Antibody edits at a helical site on VapC

The target is the tRNA(fMet)-specific endonuclease VapC from Granulicella aggregans. Its binding site is mainly helical, with contributions from strands and loops, and the binder is an antibody Fv.

Target sequence: MIQQRQYMLDTNMASYIIKGTHPNVSSRLTQVPMDQLLISAVTEGELIYGLERKPNATALRRLVESFLQIVTVLPWDSVVARVYGTVRANLETQGTPMGNLDTMIGAHSLAVGAVVVTHDKAFRHIFGLQLEDWTV

Starting antibody: VH: QVQLQESGPGLVKPSETLSLTCTVSGGSISHYSSSWVRQPPGKGLEWIGYIFHGINTNYNPSLKSRLTISVDMSKSQFSLTLSSATAADTAVYYCARKYNSILTPRRYYWGQGTLVTVSS VL: DIVMTQSPLSLPVTPGEPASISCRSSQSLSDNSALLLLAWYLQKPGQSPQLLIYLVYRRDSGVPDRFSGSGSGTDFTLKISRVEAEDVGVYYCMQSDEYPRTFGQGTRLEIK

The predicted pose of the binder on its target:
Amino acid sequence: MIQQRQYMLDTNMASYIIKGTHPNVSSRLTQVPMDQLLISAVTEGELIYGLERKPNATALRRLVESFLQIVTVLPWDSVVARVYGTVRANLETQGTPMGNLDTMIGAHSLAVGAVVVTHDKAFRHIFGLQLEDWTV
Amino acid sequence: QVQLQESGPGLVKPSETLSLTCTVSGGSISHYSSSWVRQPPGKGLEWIGYIFHGINTNYNPSLKSRLTISVDMSKSQFSLTLSSATAADTAVYYCARKYNSILTPRRYYWGQGTLVTVSS
Amino acid sequence: DIVMTQSPLSLPVTPGEPASISCRSSQSLSDNSALLLLAWYLQKPGQSPQLLIYLVYRRDSGVPDRFSGSGSGTDFTLKISRVEAEDVGVYYCMQSDEYPRTFGQGTRLEIK
Repeated sequence: MIQQRQYMLDTNMASYIIKGTHPNVSSRLTQVPMDQLLISAVTEGELIYGLERKPNATALRRLVESFLQIVTVLPWDSVVARVYGTVRANLETQGTPMGNLDTMIGAHSLAVGAVVVTHDKAFRHIFGLQLEDWTV
Repeated sequence: QVQLQESGPGLVKPSETLSLTCTVSGGSISHYSSSWVRQPPGKGLEWIGYIFHGINTNYNPSLKSRLTISVDMSKSQFSLTLSSATAADTAVYYCARKYNSILTPRRYYWGQGTLVTVSS
Repeated sequence: DIVMTQSPLSLPVTPGEPASISCRSSQSLSDNSALLLLAWYLQKPGQSPQLLIYLVYRRDSGVPDRFSGSGSGTDFTLKISRVEAEDVGVYYCMQSDEYPRTFGQGTRLEIK
């Protein structure tokens, strides 16, 4: 079976793409078919939160909304929630806690079998999760 | 297969409200962006607007004062209303929707279009 | 509003030969090359529009590789390397860089 690799961007990576601030991230993105590029609904929520904190940023709002129409955004559902419970408990047992939303994103990537694309090395503490850092 | 179908009255009287529904069938339903585009007979395409996440709308400014786009998730439908219709609103109306599926690489699906004539 | 201007408006082509359609925007679109929101649609006779190209150069699923897109700034091009009878229809470019999203006026591609 040939399985296409799937990439789940964390919130910072999505922001880098939207703002165009990191040439390495942008270059790597142009090499990936868009149907392999995912974000969690949690990341979507964080992007919308960022917009609501800056109500006068109309150009940024257009870019965020257009980005969200182009990428595949996956719902955070009960299947993911079961994975999240295990991941969170394991991180607490290891003494390597993460922020709640980052843990939800990492669990989402693990549940769907995607590579999480992040610069945050804390994600490596999630057992079985594959990581890439497109900033380097 | 995912399909979109527009429905509603084909004839609307001037000053009345033009109302259309787009029904989504087949496959899993994402509630991402739901869009309307229209095409007057023999003319080009005009973007009407979209609704994002069922609540965030962006409307073509030329139509904004008369336009509402909404989603009914329980019926897998989204709708368009355009109040105070005039002959200039005569067009084929298309609905379109982005699907959130790893298994189908298509970004957008379009309905077949439905002609709405505004005439007395 | 950003005005999108297409050239030519009518494009008769002999089957098997290349075709090229130009689209020019009234202002420069985003210089973020990874997220440059320019698309091409084909409306075949009697059909709804269908997406061919998005983000300037990315083919939508199922679109033959004889279709390619390029461009930046204000100037964008759709190329068909070898026109087939099924390619007949009206081609539209569309920008999503600003609201409202706007289409070009269309290029009718016909077989000679």

Residues are numbered sequentially along each chain, not by an antibody convention. Every structure and outcome here is computed from modelled complexes, and none is measured. The starting antibody is the current lead until a mutant improves on it.

The first mutant pairs heavy-chain R107L with light-chain Y99I. Arg107, in CDR-H3, hydrogen-bonds to the backbone of target Met34 and Ile70 and rests against Met34, while Tyr99, in CDR-L3, lies against target Arg62. By the model, this mutant is far less likely to bind, and it has no reliable pose. Leucine cannot make arginine's side-chain hydrogen bonds and isoleucine lacks tyrosine's flat ring, so either loss could be responsible.

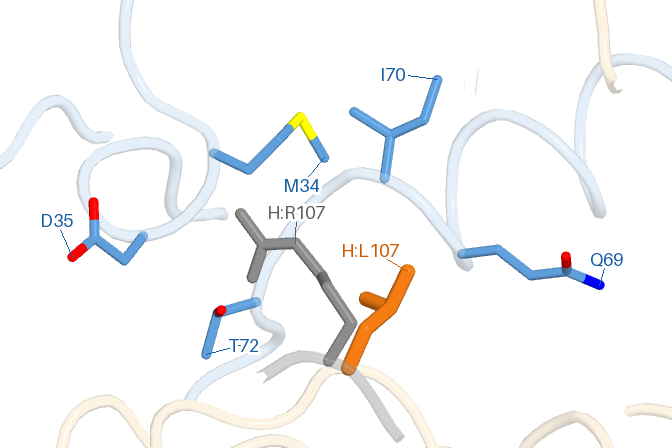
Heavy-chain R107L, with the old side chain in gray, the new one in orange, and target residues including Met34 and Ile70 in blue. The close-ups each come from a single predicted structure, whose polar contacts are dashed; the text follows the consensus of the predictions, so the two can differ.

Light-chain Y99K changes only the tyrosine against target Arg62. It is expected to reduce affinity. The pose is uncertain, but lysine plausibly fares poorly because it trades a ring for a positive charge beside a positive arginine.

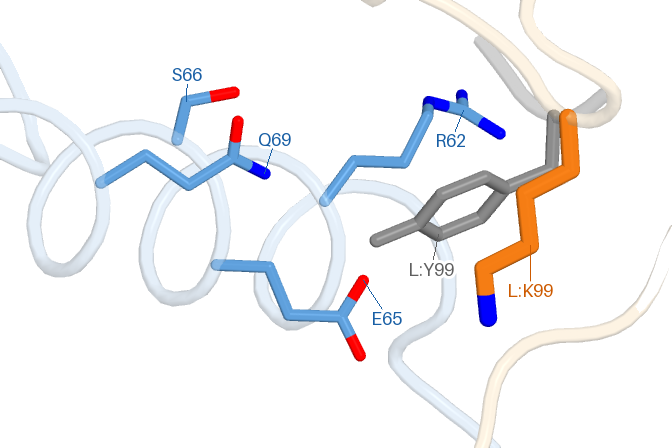
Light-chain Y99K with target Arg62, Glu65, Ser66 and Gln69.

Next, heavy-chain R107S replaces the arginine bonded to the backbone of target Met34 and Ile70, and light-chain R101E replaces a CDR-L3 arginine that hydrogen-bonds to target Gln69. Predicted affinity falls sharply, and no dependable pose emerges. Serine is probably too short to reach that backbone, and glutamate reverses a charge, but their effects cannot be separated.

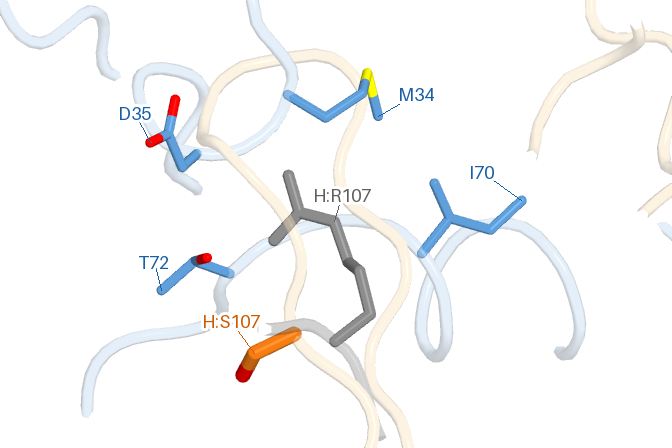
Heavy-chain R107S, laid onto the earlier design's pose, with target Met34, Asp35, Ile70 and Thr72.

Light-chain L35E and Y99M alter the CDR-L1 leucine that sits against target Ile18 and Phe67 and the tyrosine on target Arg62. The model finds binding much less likely and cannot place the antibody with confidence. Putting a charge in that hydrophobic patch would be costly, though losing the ring may also contribute.

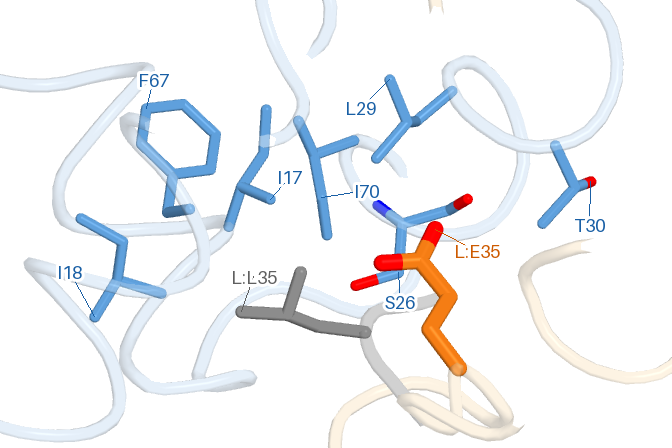
Light-chain L35E, laid onto the earlier design's pose, with target residues including Ile18, Phe67 and Ile70.

Heavy-chain S33Y and F52W enlarge a CDR-H1 serine touching target Gln69 and a CDR-H2 phenylalanine touching target Leu68. The pair is expected to enhance affinity and becomes the current lead. Tyr33 hydrogen-bonds to the backbone of target Glu65 and covers Leu68 and Gln69, while Trp52 spans target Ile48, Glu65 and Leu68. The larger rings probably bury more of this helical surface, although neither is tested alone.

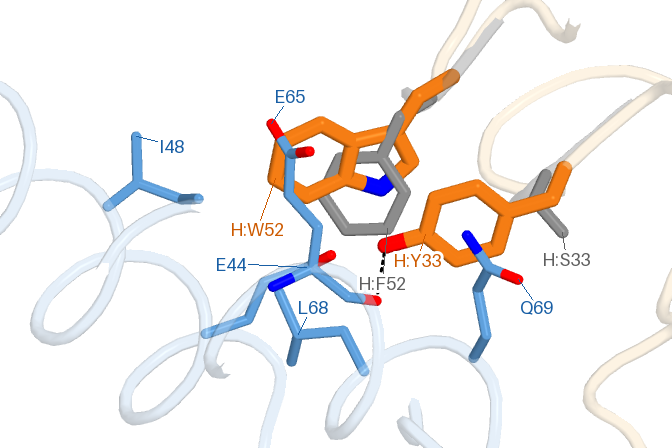
Heavy-chain S33Y and F52W with target Ile48, Glu65, Leu68 and Gln69.

Light-chain A34P and R101F replace the CDR-L1 alanine against target Ser26 and the arginine bonded to target Gln69. A large drop in affinity is predicted, with no trustworthy pose. Proline may distort its loop, and phenylalanine offers no side-chain hydrogen bond; this mutant does not distinguish the two.

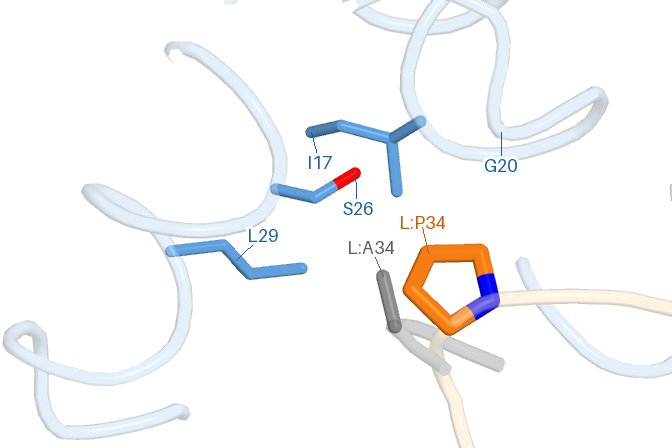
Light-chain A34P with target Ile17, Gly20, Ser26 and Leu29.

The following mutant combines heavy-chain Y32K, K98R and I102R. Tyr32 has no lasting target contact. In CDR-H3, Lys98 lies against target Gln69 and bonds to the backbone of Gln69 and Val71, and Ile102 touches target Leu38. This mutant is more likely to bind, by the model, and all three edits carry forward. Lys32 only grazes target Val73, Arg98 keeps the Gln69 backbone bond, and Arg102 hydrogen-bonds to target Gln6 while lying along Leu74. Heavy-chain Asn100 also gains contact with target Val71, and light-chain Tyr54 with target Ile70. Arginine's long stem and polar tip may suit the mixed surface near Gln6, but the credit belongs to the group.

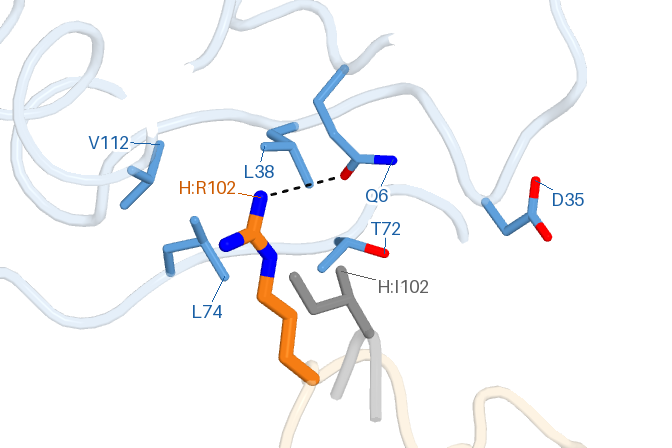
Heavy-chain I102R with target residues including Gln6, Leu38 and Leu74.

Heavy-chain R98Y and R106N come with light-chain L55H. Arg98 bonds to the backbone of target Gln69. Arg106 now rests on target Met34 and bonds to the Ile70 backbone, as Arg107 does in the starting antibody, and CDR-L2 Leu55 touches Ile70. The combination is expected to reduce affinity greatly, and its pose is unresolved. Removing both arginines while making a hydrophobic contact more polar probably loosens the hold on this end of the helix.

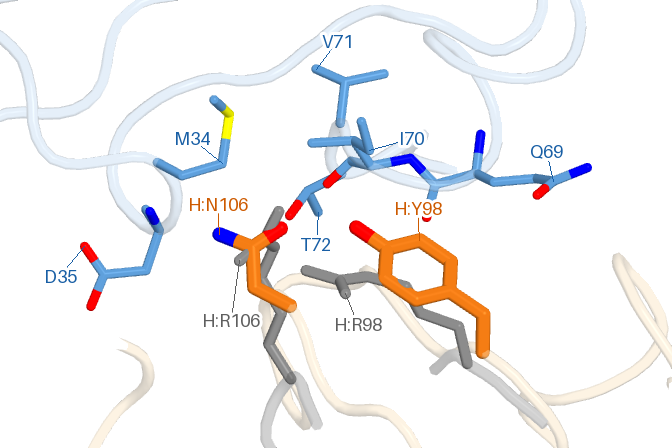
Heavy-chain R98Y and R106N, laid onto the earlier design's pose, with target Met34, Gln69, Ile70 and Val71.

Light-chain Y99F removes the hydroxyl from the ring against target Arg62. Predicted affinity is essentially unchanged, so the current lead keeps tyrosine. Phenylalanine makes the same contact. Set beside the lysine result, this suggests that the ring is useful and the hydroxyl dispensable.

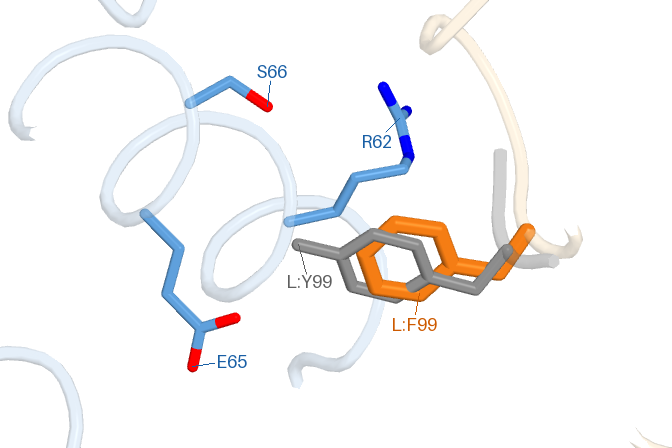
Light-chain Y99F with target Arg62, Glu65 and Ser66.

Heavy-chain Y33V and light-chain L35M change the tyrosine on target Gln69 and the leucine now touching target Ile18, Leu63 and Phe67. Binding becomes less likely, by the model. Val33 still meets Gln69, and Met35 keeps leucine's partners and adds target Ser66. Elsewhere in the heavy chain, Trp52 loses target Ile48, and Arg106 loses target Met34 and cedes its Ile70 backbone bond to Arg107, while Asn56 gains a bond to target Glu65. A smaller side chain or a more flexible one may let the interface shift unfavorably.

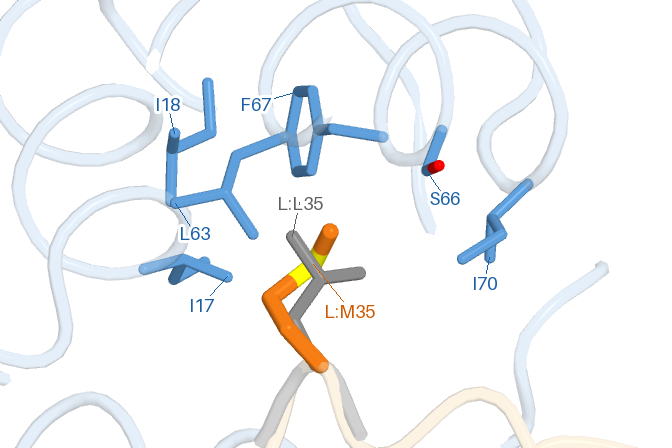
Light-chain L35M with target residues including Ile18, Leu63, Ser66 and Phe67.

Light-chain E98P replaces a CDR-L3 glutamate that only brushes target Arg62. It is expected to enhance affinity and joins the current lead. Proline has no persistent target contact. Light-chain Asp97 gives up a backbone hydrogen bond to target Arg62 and settles against Leu63, while heavy-chain Asn58 reaches Arg62 and heavy-chain Asn100 loses its packing against target Val71. These exchanges do not clearly explain the gain; proline may steady the loop in a useful shape.

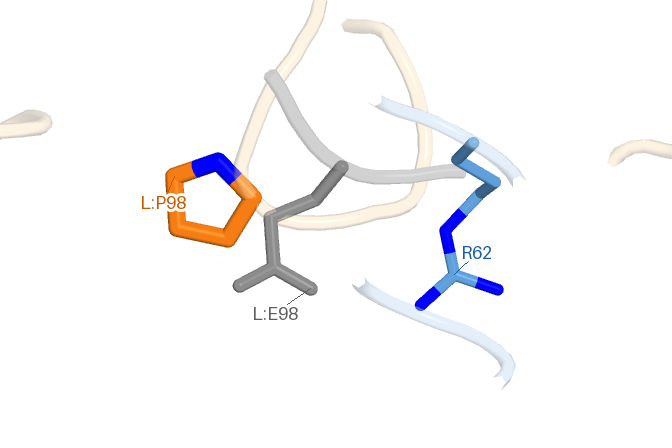
Light-chain E98P with target Arg62.

Light-chain A34P returns on its own, again replacing the alanine against target Ser26. The model makes this mutant far less likely to bind. Pro34 only skims target Ile17 and Gly20, and light-chain Asn32 loses its hydrogen bonds to the backbone of target Ile17 and Ile18. Heavy-chain Asn58 leaves target Arg62, while heavy-chain Asn100 regains target Val71. Proline probably bends CDR-L1 out of position, which could also account for its earlier result alongside R101F.

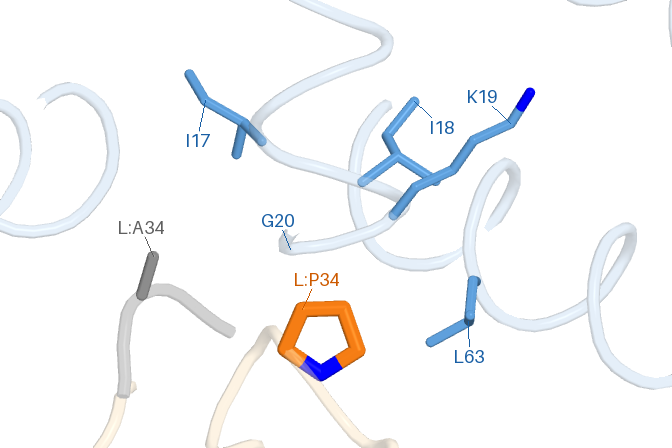
Light-chain A34P, with the old binder laid onto the new pose, near target Ile17, Ile18 and Gly20.

Heavy-chain T104I and light-chain D31E alter loop residues with no stable target contact. The mutant is about as likely to bind as the current lead, by the model, and is not kept. Neither new side chain engages the target, which probably explains the indifference. Heavy-chain Asn58 loses target Arg62, so that contact seems to matter little.

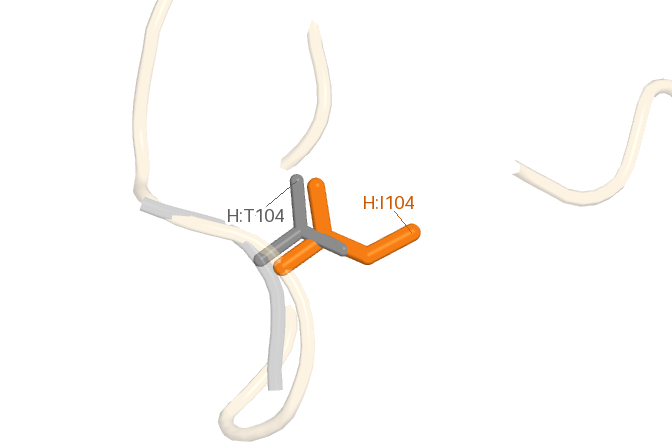
Heavy-chain T104I, with no target residue close enough to be drawn.

Heavy-chain N56D accompanies light-chain R101F. Asn56, in CDR-H2, lightly touches target Arg61 and Glu65, and Arg101 now only grazes target Ser66 and Gln69. The pair is expected to reduce affinity. Asp56 forms a salt bridge with target Arg61 but sits near the like-charged Glu65. Phe101 rests on target Arg62, while heavy-chain Asn58 loses Arg62 and light-chain Asp97 loses target Leu63. Repulsion may offset the salt bridge, or the new ring may disturb its neighbors.

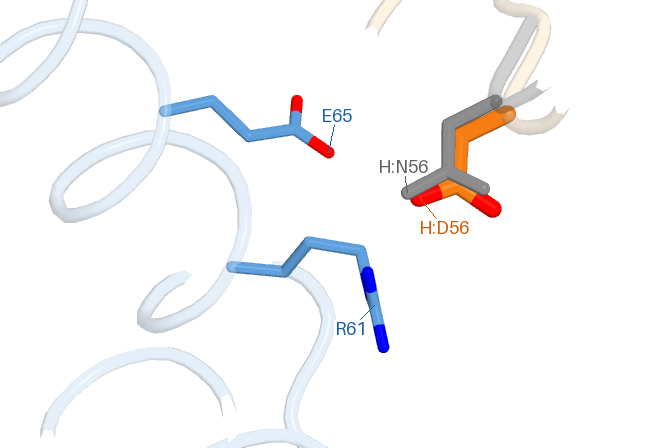
Heavy-chain N56D with target Arg61 and Glu65.

The best design carries heavy-chain Y32K, S33Y, F52W, K98R and I102R with light-chain E98P. It is far more likely to bind than the starting antibody, by the model, though its predicted interface is only moderately certain.

Final antibody: VH: QVQLQESGPGLVKPSETLSLTCTVSGGSISHKYSSWVRQPPGKGLEWIGYIWHGINTNYNPSLKSRLTISVDMSKSQFSLTLSSATAADTAVYYCARRYNSRLTPRRYYWGQGTLVTVSS VL: DIVMTQSPLSLPVTPGEPASISCRSSQSLSDNSALLLLAWYLQKPGQSPQLLIYLVYRRDSGVPDRFSGSGSGTDFTLKISRVEAEDVGVYYCMQSDPYPRTFGQGTRLEIK

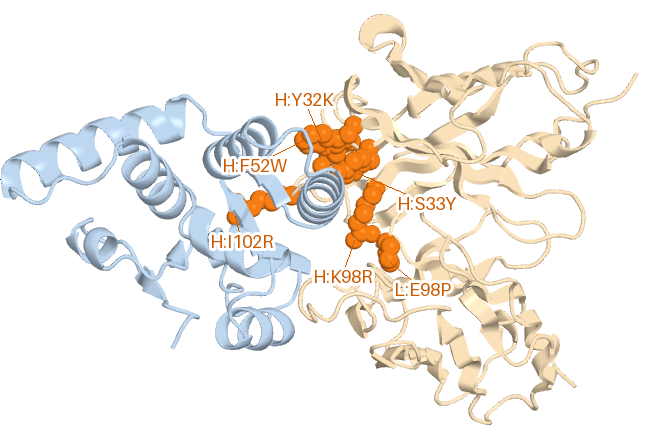
The whole final complex, with the target in pale blue, the binder in pale orange, and side chains that differ from the start as orange spheres.

The predictions favor a binder that covers the target helix from Arg62 to Ile70. They favor large aromatics at heavy-chain 33 and 52 over target Ile48, Glu65, Leu68 and Gln69, and a ring at light-chain 99 against target Arg62. In the heavy chain, the preferred design also has Tyr50 bonding to target Glu65, Arg98 on target Gln69, Asn100 and Arg106 bonding to the backbone around target Ile70, and Arg102 reaching target Gln6 and Leu74. In the light chain, it keeps Leu35 against target Ile18 and Phe67, Leu55 against target Ile70, and Asn32 and Arg58 bonded to the target backbone at Ile17 and Ile18 and at Leu29 and Val32, respectively.

Proline is favored at light-chain 98 but strongly disfavored at light-chain 34, and lysine is disfavored at light-chain 99. On the weaker evidence of combined edits, the predictions also argue against removing heavy-chain Arg98, Arg106 or Arg107, replacing light-chain Arg101, or placing an acid at light-chain 35 or beside target Glu65.